# Fitting a minibinder to a GCN5-related N-acetyltransferase

A tryptophan at the end of a helix marked the binding site on the target, a GCN5-related N-acetyltransferase from an unclassified Clostridium. Every structure and effect described here was computed by modelling the complex and assessing its interface, and none was measured.

Target sequence: MFDLRYATHKDYNFLYELNKITMLKYIEKIWGWEENIQQKFFGDKFSHEKYKIIVYDDVDIGVVAVSTNDNSIFIEIIEILPEYQSKGIGTEIISKIIADSKNKNYSRVWLQVFKMNPAKKLYDRLGFLTKSETETHYIMELNLK

Starting 88-residue binder: MDPRNMSDEEFEKKMEDELREFYEDFKKDSKDLEEAQRRLRRQARYIVREAVIYYAKNDPEFTEDSYEVTLEFYGDGEELVVRVKKRR

Co-folded model of the target and the binder:
């Protein structure tokens, strides 16, 4: 069973390395991984207040962050260490976000996912639809009507 | 200055400056100018994407596809002329 805790500034290195281990293969293939550029933009965007750490058996295993814009919920980040994937944790977190968003009368939940990321299949199963795309990402949404 | 209040012209200039700065860094640790140029060409769209995400506050109407990026190399590759322009 997992829990969520708020991140603090002390989680910076965990969050950077988590992002690297989950995203390096996509970024390397598309643009190449340049460590100084990655460090710069991760640092520029870092705000621990937005992040909740996913904790499983007292181990930090992932991160989730959502934000709000124009009555929509944006899943800004959801990353889980590879060895903790396929345990239903991602599904449970996304399903809770959807339920909370419905209860608060938000109109949709949306996200971006690399076209080659198998997580797209999870979002498909949860009812997200691809509404547009960039060169590298699908932009997916779930209408909460 | 609050990044969220950056005008289009300010954003374009900031990206041009950052691309020039990254090129100088690549020249320092690449084996030759050809490698430095290749690294910049691959990274330019990523750099613009990350800047757009940071300044556009997750607005799906504005992506790295919203901008034209032009890189031209002169002086046997020592000089970079870069332009970043928002597409109409």
């Amino acid at each position: 069973m997992f829990d969520l805790r708020y991140a603090t500034h002390k989680d910076y290195n965990f969050l950077y390395e988590l992002n690297k281990i989950t995203m390096l293969k996509y970024i390397e293939k598309i643009w190449g991984w340049e460590e100084n550029i990655q460090q710069k933009f991760f640092g520029d965007k870092f705000s621990h207040e937005k992040y909740k750490i996913i904790v499983y058996d007292d181990v930090d295993i992932g991160v989730v962050a959502v934000s709000t814009n124009d009555n929509s919920i944006f899943i800004e980040i959801i990353e889980i260490l590879p060895e903790y994937q396929s345990k239903g944790i991602g599904t449970e977190i996304i399903s809770k976000i959807i339920a909370d968003s419905k209860n608060k009368n938000y109109s949709r939940v949306w996200l971006q996912v690399f076209k080659m990321n198998p997580a797209k299949k999870l979002y498909d199963r949860l009812g997200f639809l691809t509404k547009s795309e960039t060169e590298t990402h699908y932009i997916m949404e779930l209408n909460l009507k | 200055m609050d990044p969220r209040n950056m005008s289009d012209e300010e954003f374009e200039k900031k990206m041009e400056d950052e691309l020039r700065e990254f090129y100088e860094d690549f020249k320092k640790d690449s084996k030759d100018l050809e490698e430095a140029q290749r690294r910049l060409r691959r990274q330019a769209r990523y750099i613009v994407r990350e800047a757009v995400i940071y300044y556009a506050k997750n607005d799906p109407e504005f992506t790295e596809d919203s901008y034209e990026v032009t890189l031209e190399f002169y002086g046997d590759g020592e000089e970079l002329v870069v332009r970043v322009k928002k597409r109409r």

The binder's second helix set Arg42, Tyr46 and Arg49 against that tryptophan, target Trp31, and reached target Phe41 and Lys45 through Glu50. Its first helix laid Phe22 and Phe26 on target Ile37, while a loop bearing Pro60, Thr63 and Asp65 ran past target Trp110, Thr134 and Glu135. Below, residues belong to the binder unless labelled as the target's.

## The helices facing target Trp31 and Phe41

The binder with Phe26Ile + Gln43Met + Arg49Asn was predicted to underperform the starting design. Ile26 lost hold of target Glu34 and Ile37. Met43, on the second helix, still touched both but could not reproduce glutamine's hydrogen bonds to the backbone of target Trp31 and Gly32. The shorter Asn49 lost its bonds to target Gln112 and His137, and the binder shifted.

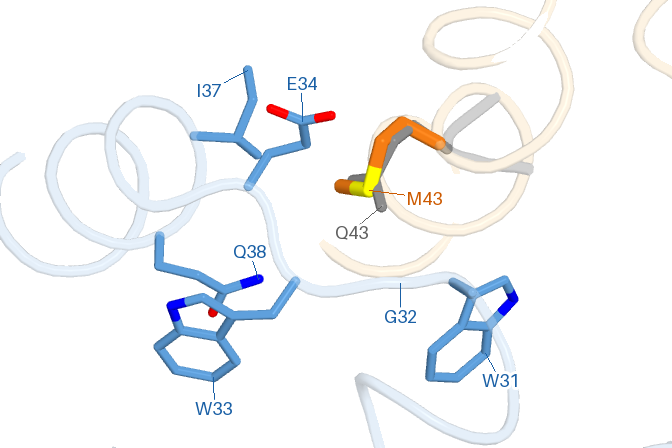
Gln43Met, with the old side chain in gray, the new in orange, and target residues including Trp31, Gly32, Glu34 and Ile37 in blue. Throughout, dashed lines are the polar contacts of just the one model drawn; the text goes by what most predictions agree on, which may be fewer bonds.

The replacement set Arg39Ile + Glu50Ala + Ile53Phe, all on the second helix, stood far below the start in predicted binding. It removed the salt bridges from Arg39 to target Glu34 and from Glu50 to target Lys45, which Ile53 had only grazed. Lost charge pairing was a plausible cause, although the candidate could not be placed reliably.

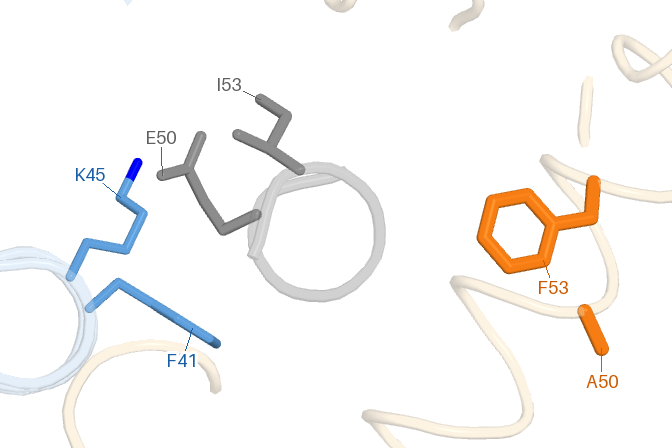
Glu50Ala + Ile53Phe near target Phe41 and Lys45, with the candidate laid onto the earlier pose.

Following Arg42Tyr + Glu50Ile + Tyr54Asp, the binder was expected to bind far less tightly than the start. Arg42 had donated a hydrogen bond to the backbone of target Glu28, and Tyr54, farther along the same helix, had rested on target Asp44 and Lys45. No dependable pose emerged, but Ile50 could form no salt bridge, and Asp54 may have repelled target Asp44.

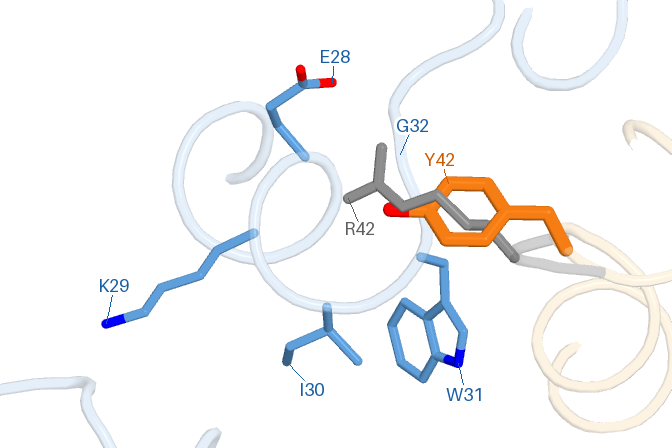
Arg42Tyr beside target Glu28 and Trp31.

With Tyr46Phe + Ala56Thr + Tyr74Lys, the binder was predicted to bind more avidly, and this candidate became the best design so far. Phe46 lost tyrosine's hydrogen bond to target Gln38 and its contact with target Ile27, yet kept its ring against target Trp31, Ile37 and Gln38. The hydroxyl thus appeared dispensable. Positions 56 (second helix) and 74 (first strand) made no lasting target contact, so the contacts left the gain unexplained.

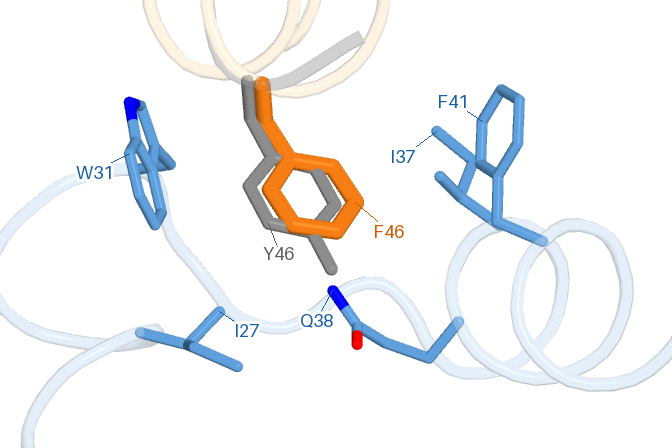
Tyr46Phe among target Ile27, Trp31, Ile37, Gln38 and Phe41.

When introduced into this new design, Arg42Asn + Glu50Leu + Thr63Glu severely impaired modelled binding. The pose was uncertain, but asparagine was probably too short to span target Glu28 and Trp31, and leucine had no charge for target Lys45. The threonine that had touched target Thr134 was also gone.

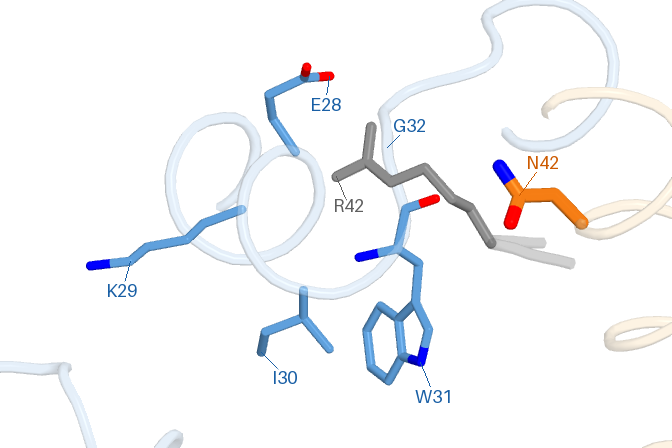
Arg42Asn near target Glu28 and Trp31, with the candidate laid onto the earlier pose.

## The patch around target Ile37 and its flanks

The binder with Phe22Leu + Glu50Thr + Pro60Ala was predicted to fall far short of the best design so far. Leu22 kept target Ile37 but lost target Lys40, Thr50 touched target Phe41 without the salt bridge, and Ala60 left target Trp110. Each smaller side chain appeared to do only part of its predecessor's work, at best.

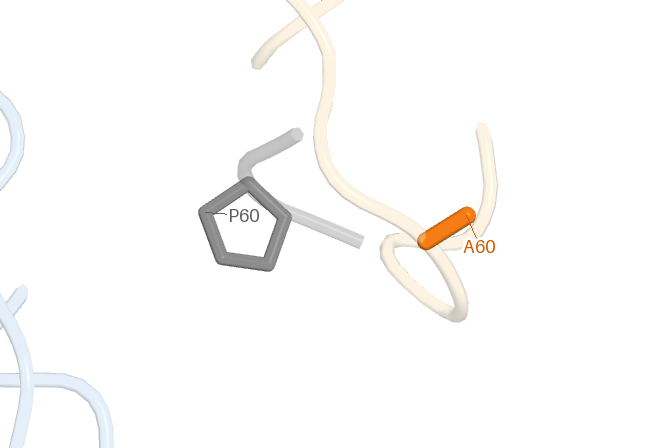
Pro60Ala, with the old binder laid onto the new pose and no target residue near enough to draw.

The set Phe22His + Arg39Val + Thr63Leu ranked far below the best design so far in computed binding. The more polar His22 lost target Ile37, and Leu63 merely brushed target Ile139. Val39 could not pair with target Glu34; Arg42 took over that salt bridge, apparently at the cost of its contacts with target Glu28 and Trp31.

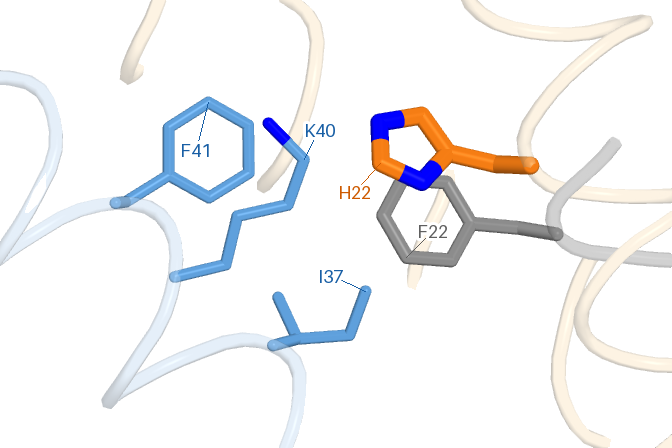
Phe22His beside target Ile37, Lys40 and Phe41.

Following Asp25Glu + Tyr54Leu + Asp65Glu, the binder was expected to bind more tightly, and all three replacements were carried forward. Glu25, on the first helix, gained a hydrogen bond to target Asn36, plausibly through its extra methylene group. Leu54 preserved the packing against target Asp44 and Lys45, and Glu65 kept the bond to the backbone of target Glu135. No single replacement could be credited.

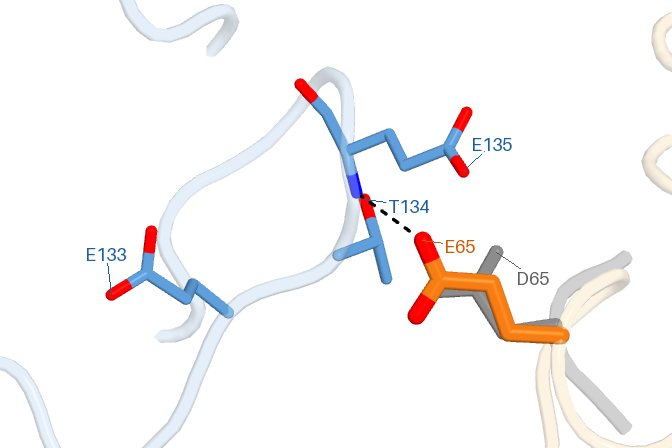
Asp65Glu alongside target Glu133, Thr134 and Glu135.

With Phe22Ile + Phe46Leu + Leu54Val + Glu65Arg, the binder was predicted to bind less avidly than this improved design. The smaller hydrophobic residues covered less surface: Ile22 lost target Lys40, Leu46 lost target Ile37 and Gln38, and Val54 lost target Lys45. Arg65 found no stable partner, although its charge complemented target Glu135.

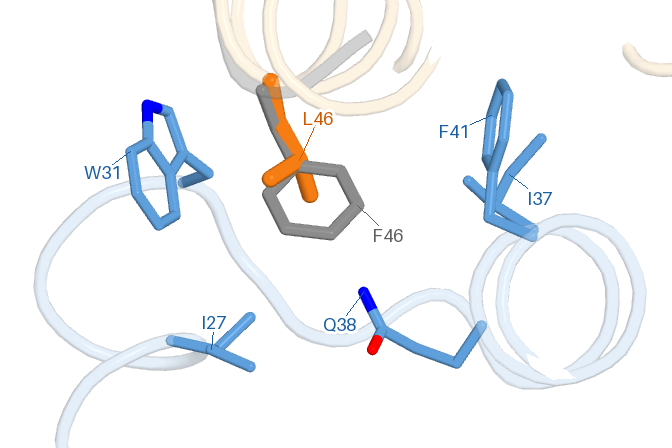
Phe46Leu near target Trp31, Ile37 and Gln38.

When introduced into the best design so far, Phe22Tyr + Arg39Asn + Arg45Asn greatly weakened modelled binding. Tyr22 no longer touched target Lys40. On the second helix, the short, neutral asparagines gave up salt bridges to target Glu34 and Glu135, respectively, which probably contributed to the loss.

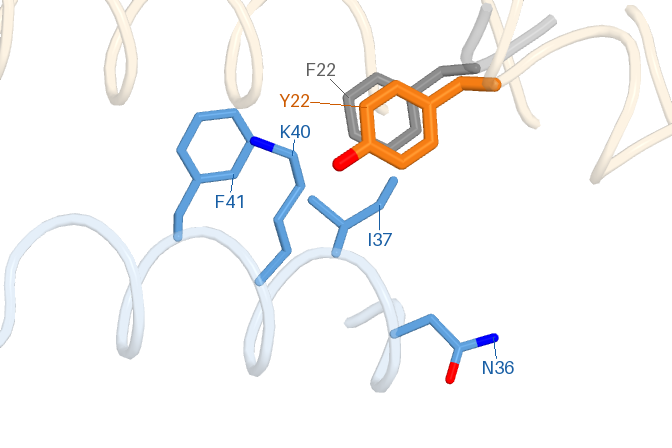
Phe22Tyr beside target Asn36, Ile37, Lys40 and Phe41.

## Target His137, the binder loop and the helical core

The binder with Gln43Ser + Arg49Tyr + Leu54Tyr was predicted to underperform the best design so far by a wide margin. Ser43 seemed too short to bond to the backbone of target Trp31 and Gly32. Tyr49 left target Trp31 and only skimmed target Gln112 and His137, while the restored Tyr54 held target Lys45 alone.

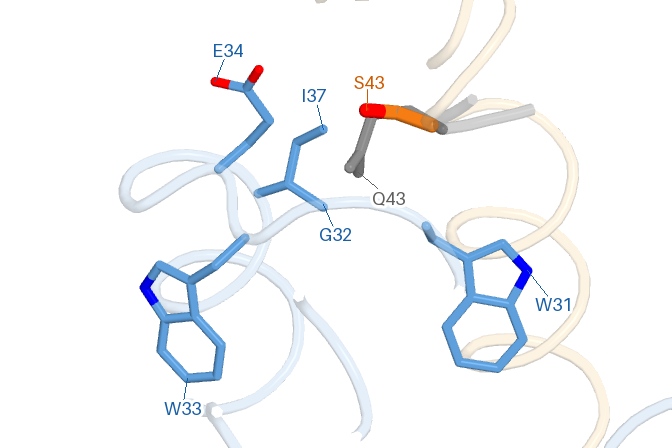
Gln43Ser near target Trp31, Gly32, Glu34 and Ile37.

The set Arg49Tyr + Leu54Phe + Glu65Pro trailed the best design so far badly in predicted binding. Here Tyr49 retained target Trp31 and a hydrogen bond to target His137, and Phe54 kept leucine's partners. The visible losses were the contacts of position 65 and the bond from Glu25 to target Asn36, which may explain only part of the decline.

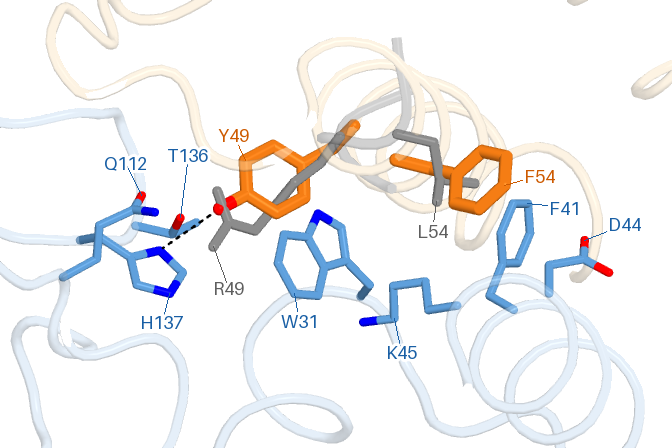
Arg49Tyr + Leu54Phe with target Trp31, Asp44, Lys45 and His137.

Following Glu50Tyr + Pro60Tyr + Glu65Ala, the binder was expected to bind much less tightly. Tyr60 traded target Trp110 for target Phe74 and Gln112, but Ala65 disengaged and Tyr50 lost the salt bridge to target Lys45. On the first helix, Glu18 also parted from target Lys40. The new loop contacts evidently did not compensate.

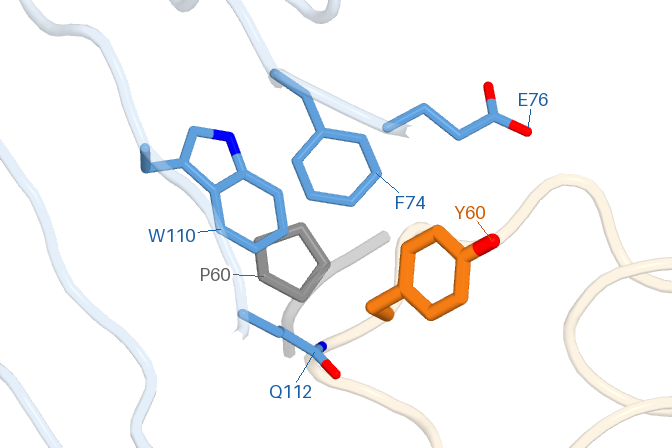
Pro60Tyr near target Phe74, Trp110 and Gln112, with the old binder laid onto the new pose.

With Phe22Ser + Phe46Met + Glu50Phe, the binder was predicted to bind far less avidly. No trustworthy arrangement was found. Removing the aromatic rings at positions 22 and 46 from target Ile37, together with the charge facing target Lys45, probably undermined the centre of the interface.

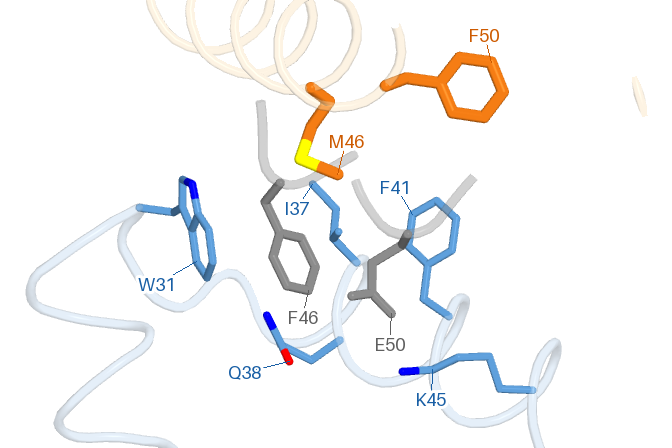
Phe46Met + Glu50Phe near target Trp31, Ile37, Phe41 and Lys45, with the candidate laid onto the earlier pose.

When introduced together, Arg49Gln + Glu50Lys + Glu65Asp sharply impaired computed binding. Gln49 stayed on target Trp31 but lost the bond to target His137. Lys50 stayed on target Phe41 but now carried the same charge as target Lys45. Since Asp65 kept its contacts, the lost polar interactions were the likelier cause.

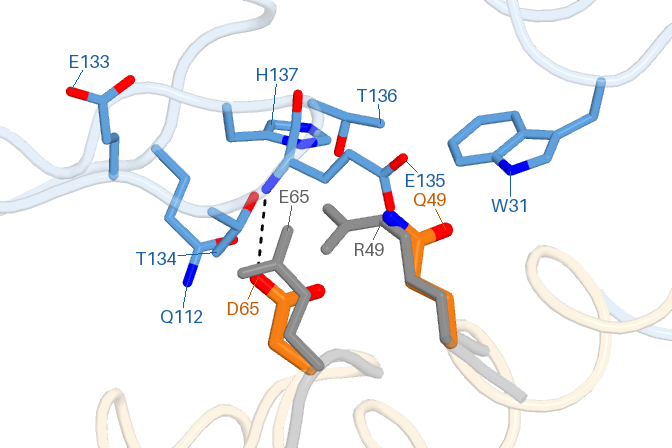
Arg49Gln + Glu65Asp with target Trp31, Thr134, Glu135 and His137.

## The first helix and target Lys40

The binder with Phe26Leu + Ile47Leu + Pro60Met was predicted to fall far behind the best design so far. Leu47, on the second helix, still met target Ile37 and Phe41, and Met60 still met target Trp110. Leu26, however, lost its contacts, and both Glu18 and Phe22 released target Lys40, suggesting a loosened first helix.

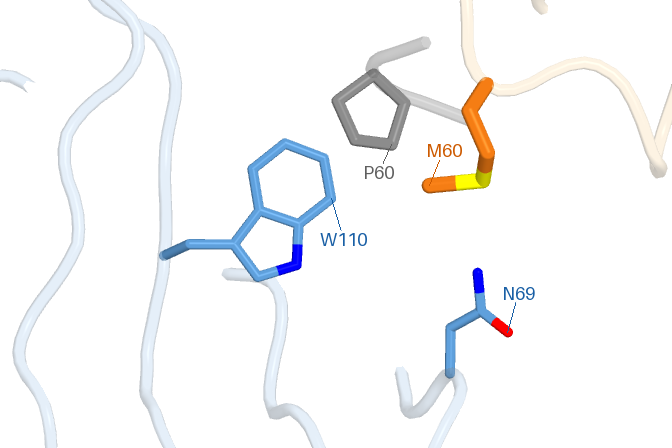
Pro60Met near target Asn69 and Trp110, with the old binder laid onto the new pose.

The set Glu18Arg + Arg45Leu + Glu65Ala stood below the best design so far in predicted binding. Arg18 exchanged a salt bridge with target Lys40 for one with target Asp44 and touched target Phe41, while Glu25 picked up the lysine. Leu45 and Ala65 both lost their links to target Glu135, perhaps outweighing those gains.

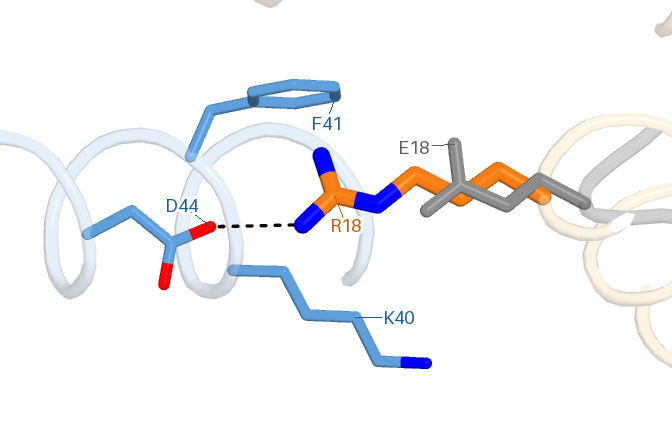
Glu18Arg beside target Lys40, Phe41 and Asp44.

Following Lys14Tyr + Glu18Val + Arg45Ser + Lys57Gly, the binder was expected to bind more tightly, and the candidate was kept. On the first helix, Val18 replaced the salt bridge to target Lys40 with packing, and Tyr14 lightly touched the same region. Ser45 exchanged the bridge to target Glu135 for a hydrogen bond to target Trp31, while loop position 57 stayed clear of the target. Glu25 lost its bond to target Asn36, but Phe22 reached that residue and Leu54 reached target Phe41. Broader packing may have helped, though no replacement was tested alone.

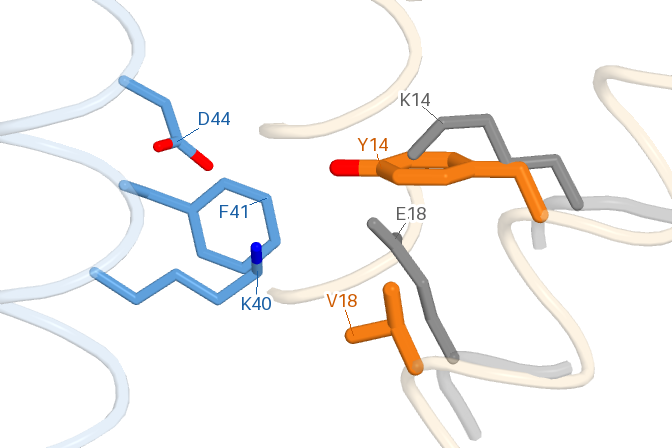
Lys14Tyr + Glu18Val beside target Lys40, Phe41 and Asp44.

## The whole interface

That candidate was the best overall, with far better predicted binding than the start. It carried Lys14Tyr + Glu18Val + Asp25Glu + Arg45Ser + Tyr46Phe + Tyr54Leu + Ala56Thr + Lys57Gly + Asp65Glu + Tyr74Lys.

Final sequence: MDPRNMSDEEFEKYMEDVLREFYEEFKKDSKDLEEAQRRLRRQASFIVREAVILYTGNDPEFTEESYEVTLEFKGDGEELVVRVKKRR

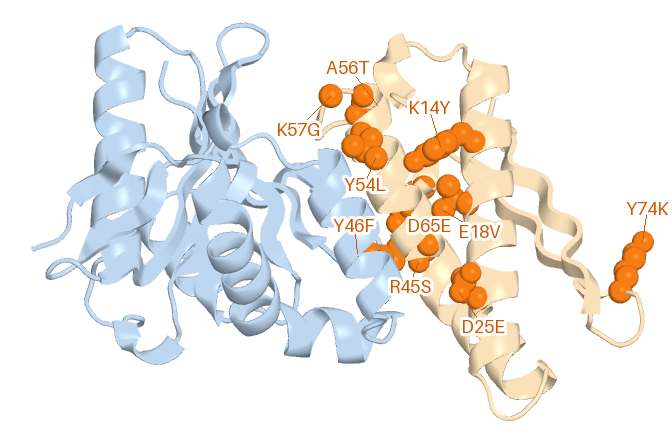
The final complex, with the target pale blue, the binder pale orange and side chains that differ from the start as orange spheres.

The predictions favored a hydrophobic core around target Ile37, built from phenylalanines at binder positions 22, 26 and 46 together with Ile47. Around it they favored long polar side chains: Arg39 for target Glu34, Arg42 and Gln43 for the backbone near target Trp31, Arg49 for target His137, and Glu50 for target Lys45. In the loop, they favored keeping Pro60 against target Trp110, with Thr63 and an acidic residue at 65 against target Thr134. Positions 18 and 45 could do without their charges, and leucine sufficed at 54.

The changes to avoid were shrinking the core aromatics or making Phe22 more polar, shortening the polar anchors, and replacing Glu50, which accompanied a large predicted loss every time. Because replacements always came in groups, each of these preferences remained an inference.